A phenylalanine on one of the target's helices lies where two parts of the binder meet: the long strand at the end of its chain and the neighbouring strands of its sheet. The target is a bacterial kinase of the PfkB family, possibly a single domain of it, and the binder is a 92-residue minibinder. Every structure and every verdict on binding here comes from computation, not from experiment.

Target sequence: MSRGIEQKDSFKKAMRQVYDLYPNCHTVASVLRNIYSVEDSQWSALLLRDGKFYESPVYQVHVYEGVAGGDAFGAGLMHGFLNDFEGQEQVNYAIAASVLKLTIGGDLNLVSEQEIRDVMKKDSASAMKR

Starting binder sequence: MKEKELEKKIAKVVAKLLKELFPDFDDDYGYTIKRLSDNGYFIRFTKDDDEKPKDYNLLIKYNEEKNEIEVVVQFYNDDGLEMFLTQKLKLN

Modelled complex:
Amino acid sequence: MSRGIEQKDSFKKAMRQVYDLYPNCHTVASVLRNIYSVEDSQWSALLLRDGKFYESPVYQVHVYEGVAGGDAFGAGLMHGFLNDFEGQEQVNYAIAASVLKLTIGGDLNLVSEQEIRDVMKKDSASAMKR
Amino acid sequence: MKEKELEKKIAKVVAKLLKELFPDFDDDYGYTIKRLSDNGYFIRFTKDDDEKPKDYNLLIKYNEEKNEIEVVVQFYNDDGLEMFLTQKLKLN
Repeated sequence: MSRGIEQKDSFKKAMRQVYDLYPNCHTVASVLRNIYSVEDSQWSALLLRDGKFYESPVYQVHVYEGVAGGDAFGAGLMHGFLNDFEGQEQVNYAIAASVLKLTIGGDLNLVSEQEIRDVMKKDSASAMKR
Repeated sequence: MKEKELEKKIAKVVAKLLKELFPDFDDDYGYTIKRLSDNGYFIRFTKDDDEKPKDYNLLIKYNEEKNEIEVVVQFYNDDGLEMFLTQKLKLN
């Protein structure tokens, strides 16, 4: 069973290596997952921004169908940059967007900022419902 | 006109970045670019190829005062870990 959230220090080391390798890089982020079953996992994110690490809350995710959240997470990071979020808010926003399983297919914006912020306010269990 | 000139500069700088980050990216890639907001852009690089080469989709923040962009890139390190990294790049 994958226990990525419990391997946080290993992720931070890898993220620091990437951060240091690219002189124009000011932010590195990653999503950490503890996978308990096909349907049950925990998701959290790490953000290294301007030399400082930020950690998101841990969300309990009940996945009815497997959906990769990578595109949604990246979009959430950029949303934070476009709206001048500070690092803690940025990482919290991006993981919430990933939990909502945002789709960037086509030109439609399927989820509003307010919907993502509502996820940020709720217990992680309630955030898993449609 | 001014908007189209900016979009061409963004595409040029991002293409240079992709050549540095990804060995499979080359000058045969074309692009489309779309403004999403006052300072947000979406760019997609594609290549017409029989082997279905990877597309590159990137989100960009433009800072007019500094004439810079910030780009979020999905990246995999040497161990295959998925990461998201940014690059701040001057347009000239």

That phenylalanine is target Phe81. In the starting model, binder residues 82 to 88 run along the target's strand and adjoining loop, from Ser30 back to Asn24, making backbone hydrogen bonds. Binder Met83 and Leu85 face the target helix bearing Val18, while binder Phe84 and Thr86 face the helix bearing Phe81. Each mutant carries one replacement and is compared with the working design, the best so far, which is initially the starting sequence.

Leu85→Trp is predicted to bind far more weakly. The binder's leucine rests against target Val18 and Tyr22, whereas the tryptophan mutant yields no reliable docked arrangement. There are no new contacts to interpret, though the large, rigid indole may simply not fit.

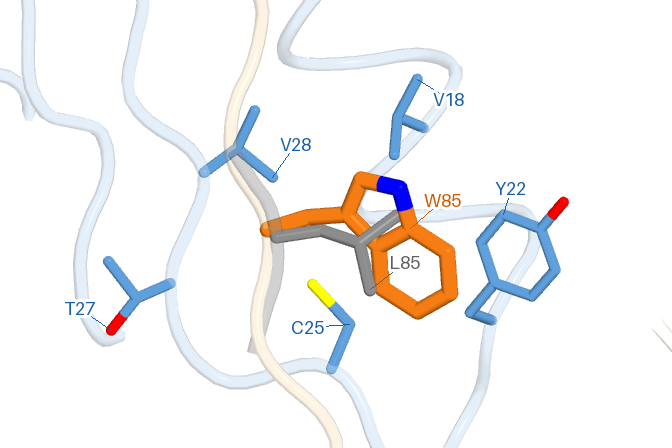
Leu85→Trp near target Val18, Tyr22 and Val28, with the old side chain gray, the new one orange and target residues blue. Each close-up shows one of several predicted models, with close polar atoms joined by dashes; the text goes by what most predictions agree on, which may be fewer bonds.

With Leu85→Tyr, predicted affinity is much lower. The ring keeps target Tyr22 and reaches Cys25 and Val28, but gives up Val18. Touching new residues does not guarantee a better fit, and both aromatic results suggest a space shaped for something smaller. Leucine stays.

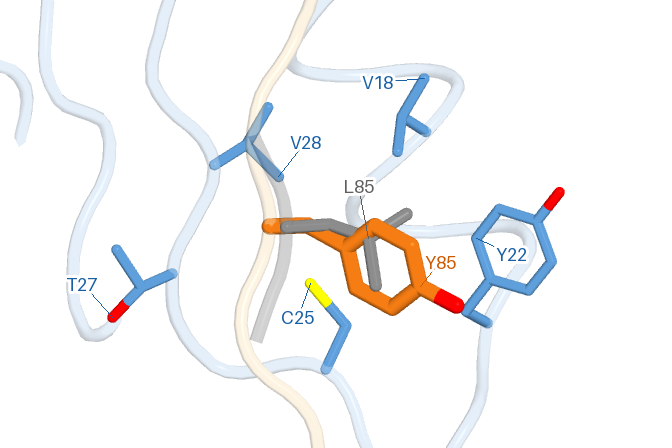
Leu85→Tyr beside target Val18, Tyr22, Cys25 and Val28.

Phe84→Thr is inferior by the score. The binder's phenyl ring lies against target Ala29, Gly70, Phe73, Gly74 and Leu77, where the glycines, lacking side chains, leave room on the helix surface. Threonine keeps the backbone hydrogen bond to Ala29 but packs only against Leu77. It probably leaves a hollow unfilled, which added hydrogen bonds from binder Thr86 do not make up for.

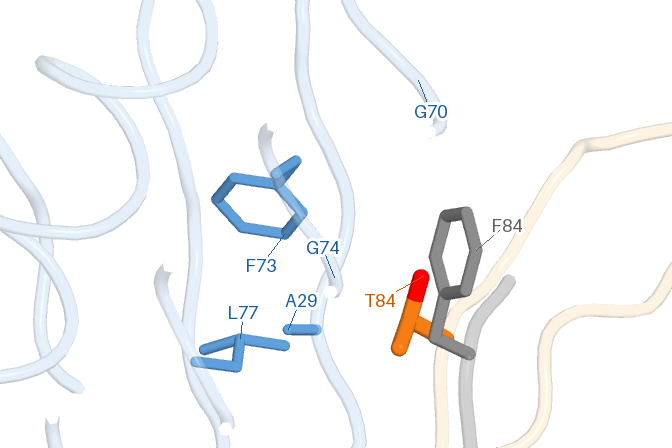
Phe84→Thr with target Ala29, Gly70, Phe73, Gly74 and Leu77.

Lys61→Asp leaves predicted affinity about the same. From the binder's third strand, lysine lies across target Met78, Phe81 and Leu82, hydrogen-bonds to the Phe81 backbone and forms a salt bridge with target Asp84. Aspartate retains only the Met78 and Leu82 contacts, and some packing elsewhere lapses. That even a charge reversal is tolerated suggests the salt bridge contributes little. The working design keeps lysine.

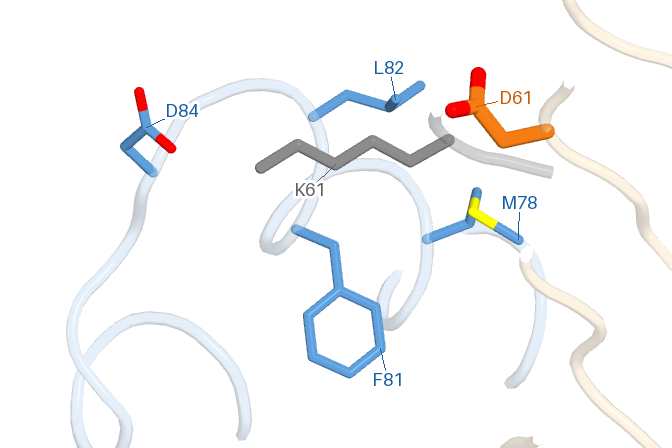
Lys61→Asp near target Met78, Phe81, Leu82 and Asp84.

Met83→Val is predicted to weaken binding. The binder's long, flexible methionine reaches among target Ala14, Met15, Val18 and Val28, while valine reaches only Val18. The binder also shifts: its Leu81 and Leu85 pick up target Ala14 and Cys25, and its Leu21 leaves target Tyr22. Valine is hydrophobic but apparently too short to span this patch.

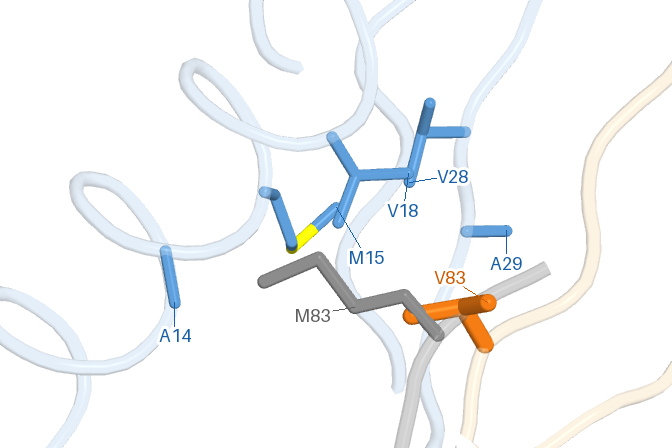
Met83→Val among target Ala14, Met15, Val18 and Val28.

Lys34→Asn makes no appreciable difference to the score. Neither side chain at this position on the binder's first strand holds a lasting contact with the target, so there is presumably little to gain or lose. The replacement is not kept.

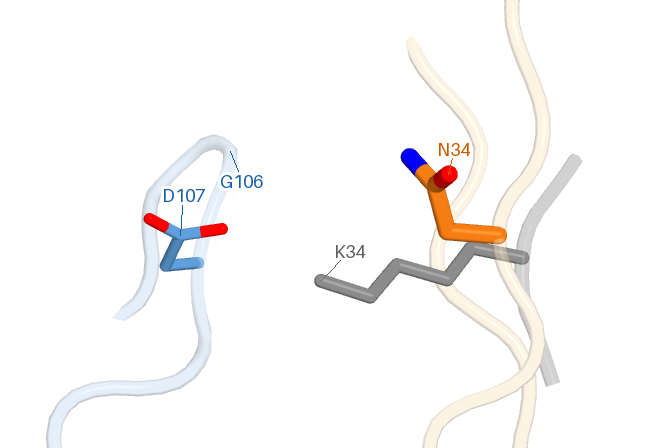
Lys34→Asn with target Gly106 and Asp107.

Predicted affinity is lower for Leu85→Asn. Where the binder's leucine sits firmly on target Val18 and Tyr22, asparagine only grazes Val18, Cys25, Thr27 and Val28. It is close to leucine in size, but its polar amide is likely a poor match for this largely nonpolar surface. Binder Glu70 gains a hydrogen bond and packing with target His26, without rescuing the mutant.

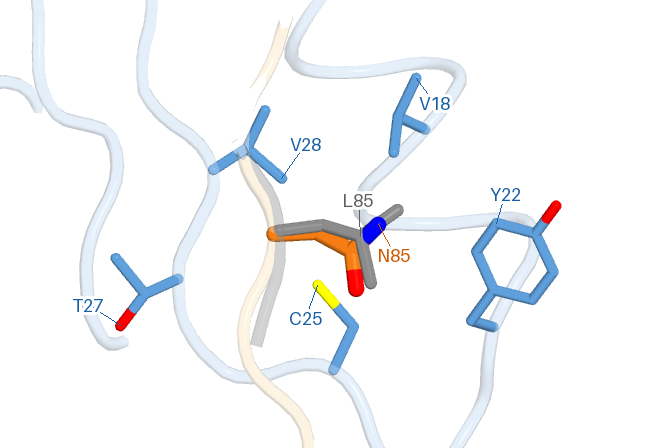
Leu85→Asn beside target Val18, Tyr22, Cys25, Thr27 and Val28.

Thr86→Tyr is predicted to bind more weakly. Like the binder's threonine, tyrosine pairs with the backbone of target Thr27 and packs against Thr27 and Phe81, but it loses threonine's additional hydrogen bond to that backbone. Nearby, binder Lys61 lets go of target Phe81 and binder Leu59 of target Met78. The bulky ring may be crowding the place where the binder's sheet meets the helix.

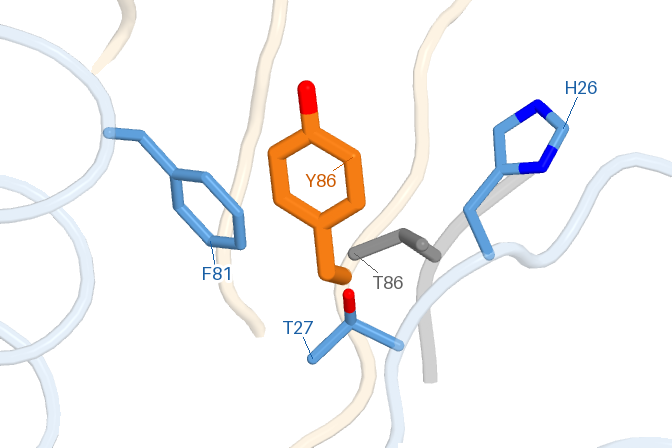
Thr86→Tyr next to target His26, Thr27 and Phe81.

Phe84→Trp is predicted to strengthen binding. The indole preserves the binder's contacts with target Ala29, Gly70, Phe73 and Leu77, trades Gly74 for Ser30 and Val31, and adds a hydrogen bond to the Gly70 backbone. The strand pairing at Ala29 is intact. Threonine, phenylalanine and tryptophan thus rank in order of size, consistent with a roomy hollow that rewards filling. Trp84 joins the working design.

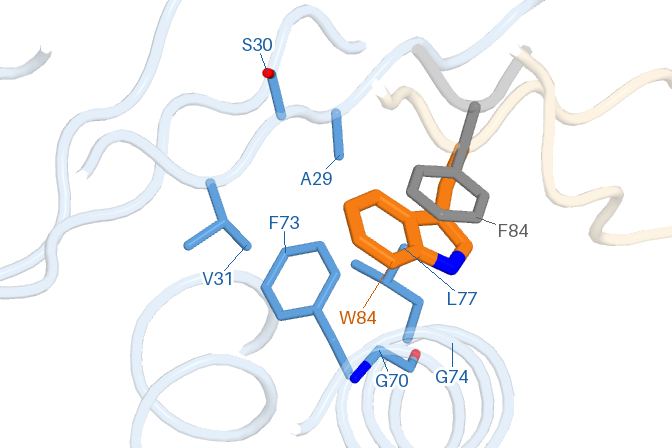
Phe84→Trp with target Ala29, Ser30, Val31, Gly70, Phe73 and Leu77.

Thr86→Val is superior by the score to that Trp84 design. Valine has nearly the shape of threonine, with a methyl in place of the hydroxyl. It gives up the additional hydrogen bond to target Thr27 but keeps the backbone pairing and the packing on Thr27 and Phe81, and extends both to target His26. Binder Glu70 also hydrogen-bonds to His26. A compact, nonpolar, strand-favoring side chain seems to suit this spot.

The gain comes although binder Val72 loses target Phe81 and binder Trp84 loses its hydrogen bond to target Gly70, hinting that the indole's value lies more in its packing. The working design now carries Trp84 and Val86.

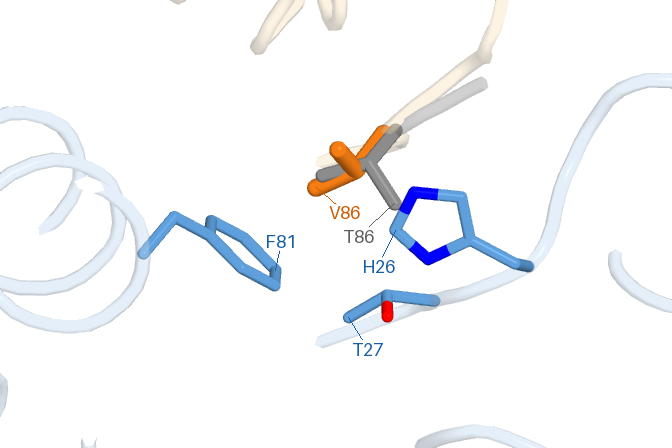
Thr86→Val next to target His26, Thr27 and Phe81.

For Met83→Tyr, predicted affinity is lower. The binder's tyrosine touches target Met15 and Ser30 but abandons methionine's contacts with Ala14, Val18 and Val28. Taken with the valine result, this suggests the patch needs both reach and flexibility, which neither a short branch nor a rigid ring supplies. Methionine remains.

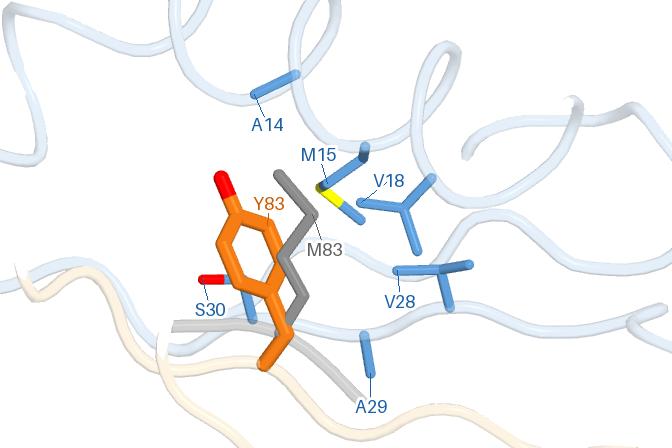
Met83→Tyr among target Ala14, Met15, Val18, Val28 and Ser30.

Leu81→Ile scores about level with the working design. Near the start of the binder's pairing strand, either isomer leans on target Phe11. Moving the branch point appears to matter little to this contact, and leucine is retained.

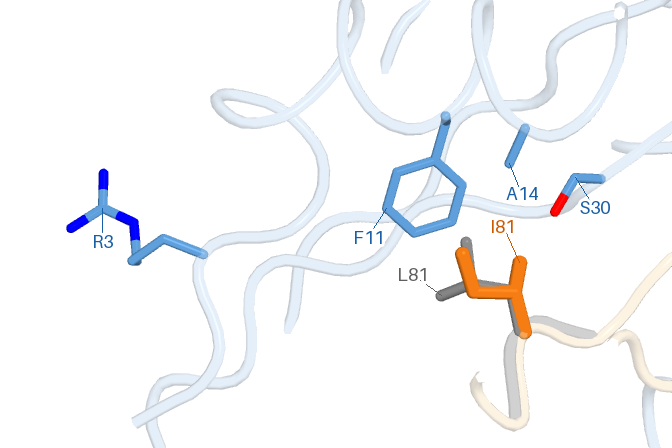
Leu81→Ile near target Phe11 and Ala14.

Lys61→Ala is inferior by the score. Alanine touches only target Leu82, losing Met78, Phe81 and both of lysine's polar interactions. Binder Leu59 gains target Gly74, but binder Val72, Met83 and Leu85 lose target Met78, Val28 and Val18, respectively. Since aspartate also lacks those polar interactions at no evident cost, the wider loss of packing is the likelier cause.

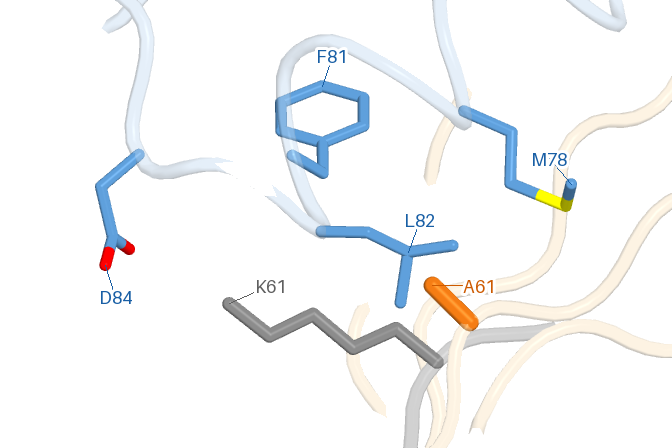
Lys61→Ala near target Met78, Phe81, Leu82 and Asp84.

Phe42→Trp leaves predicted binding essentially unchanged. On the binder's second strand, phenylalanine touches Ile104 in a target loop, whereas tryptophan finds no stable partner. The contact looks peripheral, and the replacement is set aside.

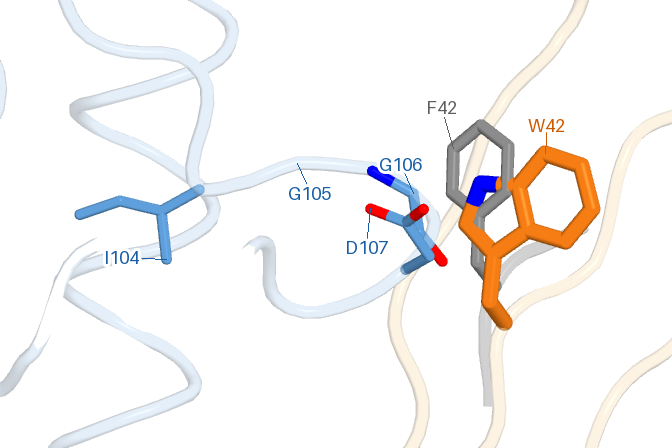
Phe42→Trp by the target stretch from Ile104 to Asp107.

Leu81→Val has no clear effect on predicted affinity. Although shorter, the binder's valine still reaches target Phe11. Leucine, isoleucine and valine seem interchangeable here, so the working design stays as it is.

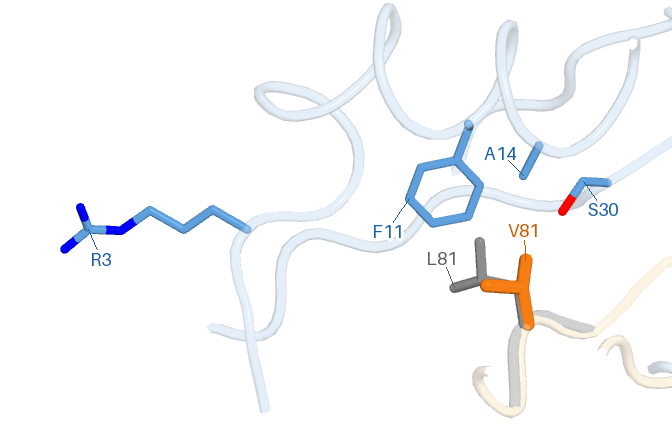
Leu81→Val near target Phe11 and Ala14.

Phe42→Leu also scores about the same as the working design. The binder's leucine does not maintain the contact with target Ile104. Both a larger and a smaller side chain have now dropped it without penalty, supporting the view that it adds little.

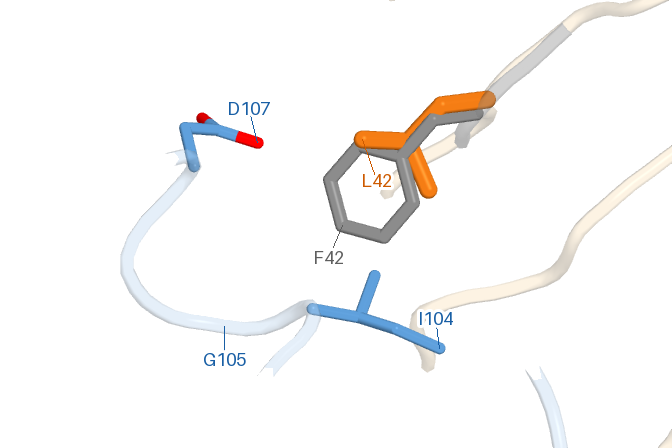
Phe42→Leu by target Ile104, Gly105 and Asp107.

Glu70→Tyr is predicted to bind about as tightly as the working design. On the binder's fourth strand, glutamate's hydrogen bond to target His26 gives way to ring packing against His26 and Phe81. Meanwhile binder Leu85 loses target Cys25, and binder Val86 stops packing on His26. The gains and losses may roughly cancel, and glutamate stays.

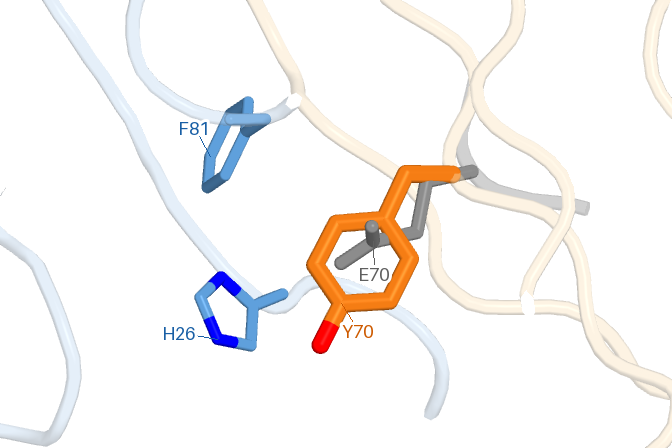
Glu70→Tyr alongside target His26 and Phe81.

With Glu82→Leu, the score hardly moves. The binder's glutamate makes a backbone hydrogen bond to target Ser30 and a salt bridge with target Arg33. Leucine merely brushes Ser30, and binder Leu85 slips off target Val18. The charge pair seems dispensable, perhaps because water competes for such interactions at an interface's edge. The replacement is not adopted.

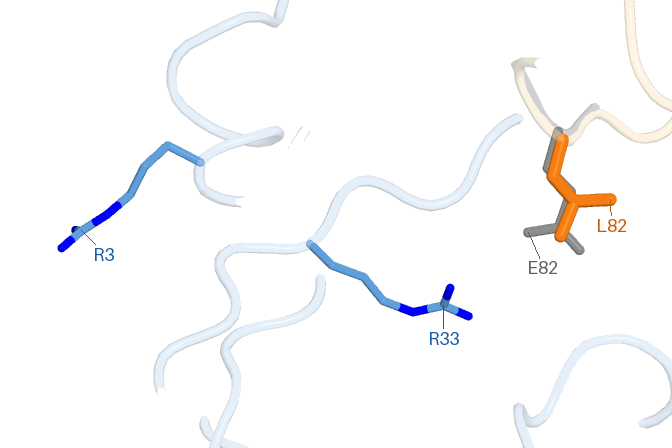
Glu82→Leu with target Arg3 and Arg33.

Lys61→His is predicted to weaken binding sharply. The binder's histidine keeps target Met78 and Leu82 but loses Phe81 and the salt bridge with target Asp84. Those are the same local changes seen with the tolerated aspartate, so they do not explain the large drop. Binder Met83 also loses target Val28, as it does in the alanine mutant, but whether that is a cause is uncertain.

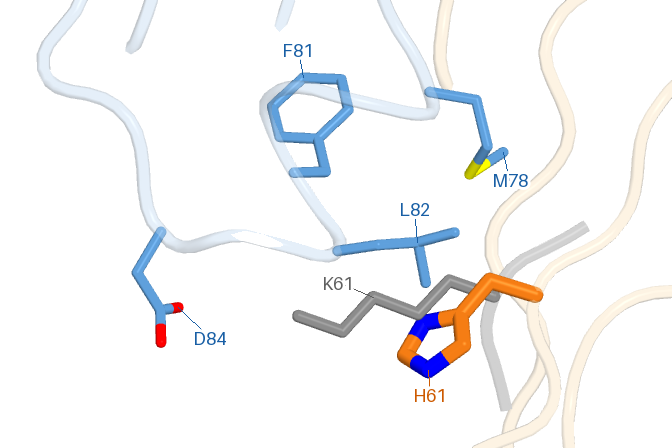
Lys61→His near target Met78, Phe81, Leu82 and Asp84.

The best design overall carries Phe84→Trp and Thr86→Val. It is far superior to the start by the score, and its interface is predicted with confidence.

Final binder sequence: MKEKELEKKIAKVVAKLLKELFPDFDDDYGYTIKRLSDNGYFIRFTKDDDEKPKDYNLLIKYNEEKNEIEVVVQFYNDDGLEMWLVQKLKLN

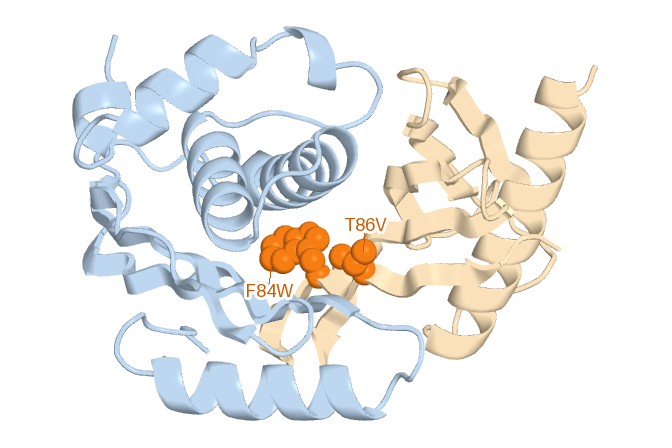
The whole final complex, with the target pale blue, the binder pale orange and the replaced side chains, Trp84 and Val86, as orange spheres.

For this target, the predictions favor a binder strand that pairs with the backbone from Asn24 to Ser30, with binder positions 83 to 86 carrying the interface. Position 83 does best with long, flexible methionine among target Ala14, Met15, Val18 and Val28. Position 84 favors a large aromatic, tryptophan above all, in the hollow by target Gly70, Phe73 and Leu77. Position 85 suits a medium aliphatic, leucine, against target Val18 and Tyr22, and position 86 a compact, nonpolar valine against target His26, Thr27 and Phe81.

Alongside that strand, lysine at binder position 61 is a safe choice over target Met78, Phe81 and Leu82, though its charge appears unnecessary. Binder positions 34, 42, 70, 81 and 82 are indifferent to the replacements tried. The predictions argue against valine or tyrosine at 83, a small side chain at 84, bulky rings or a polar amide at 85, tyrosine at 86, and alanine or especially histidine at 61.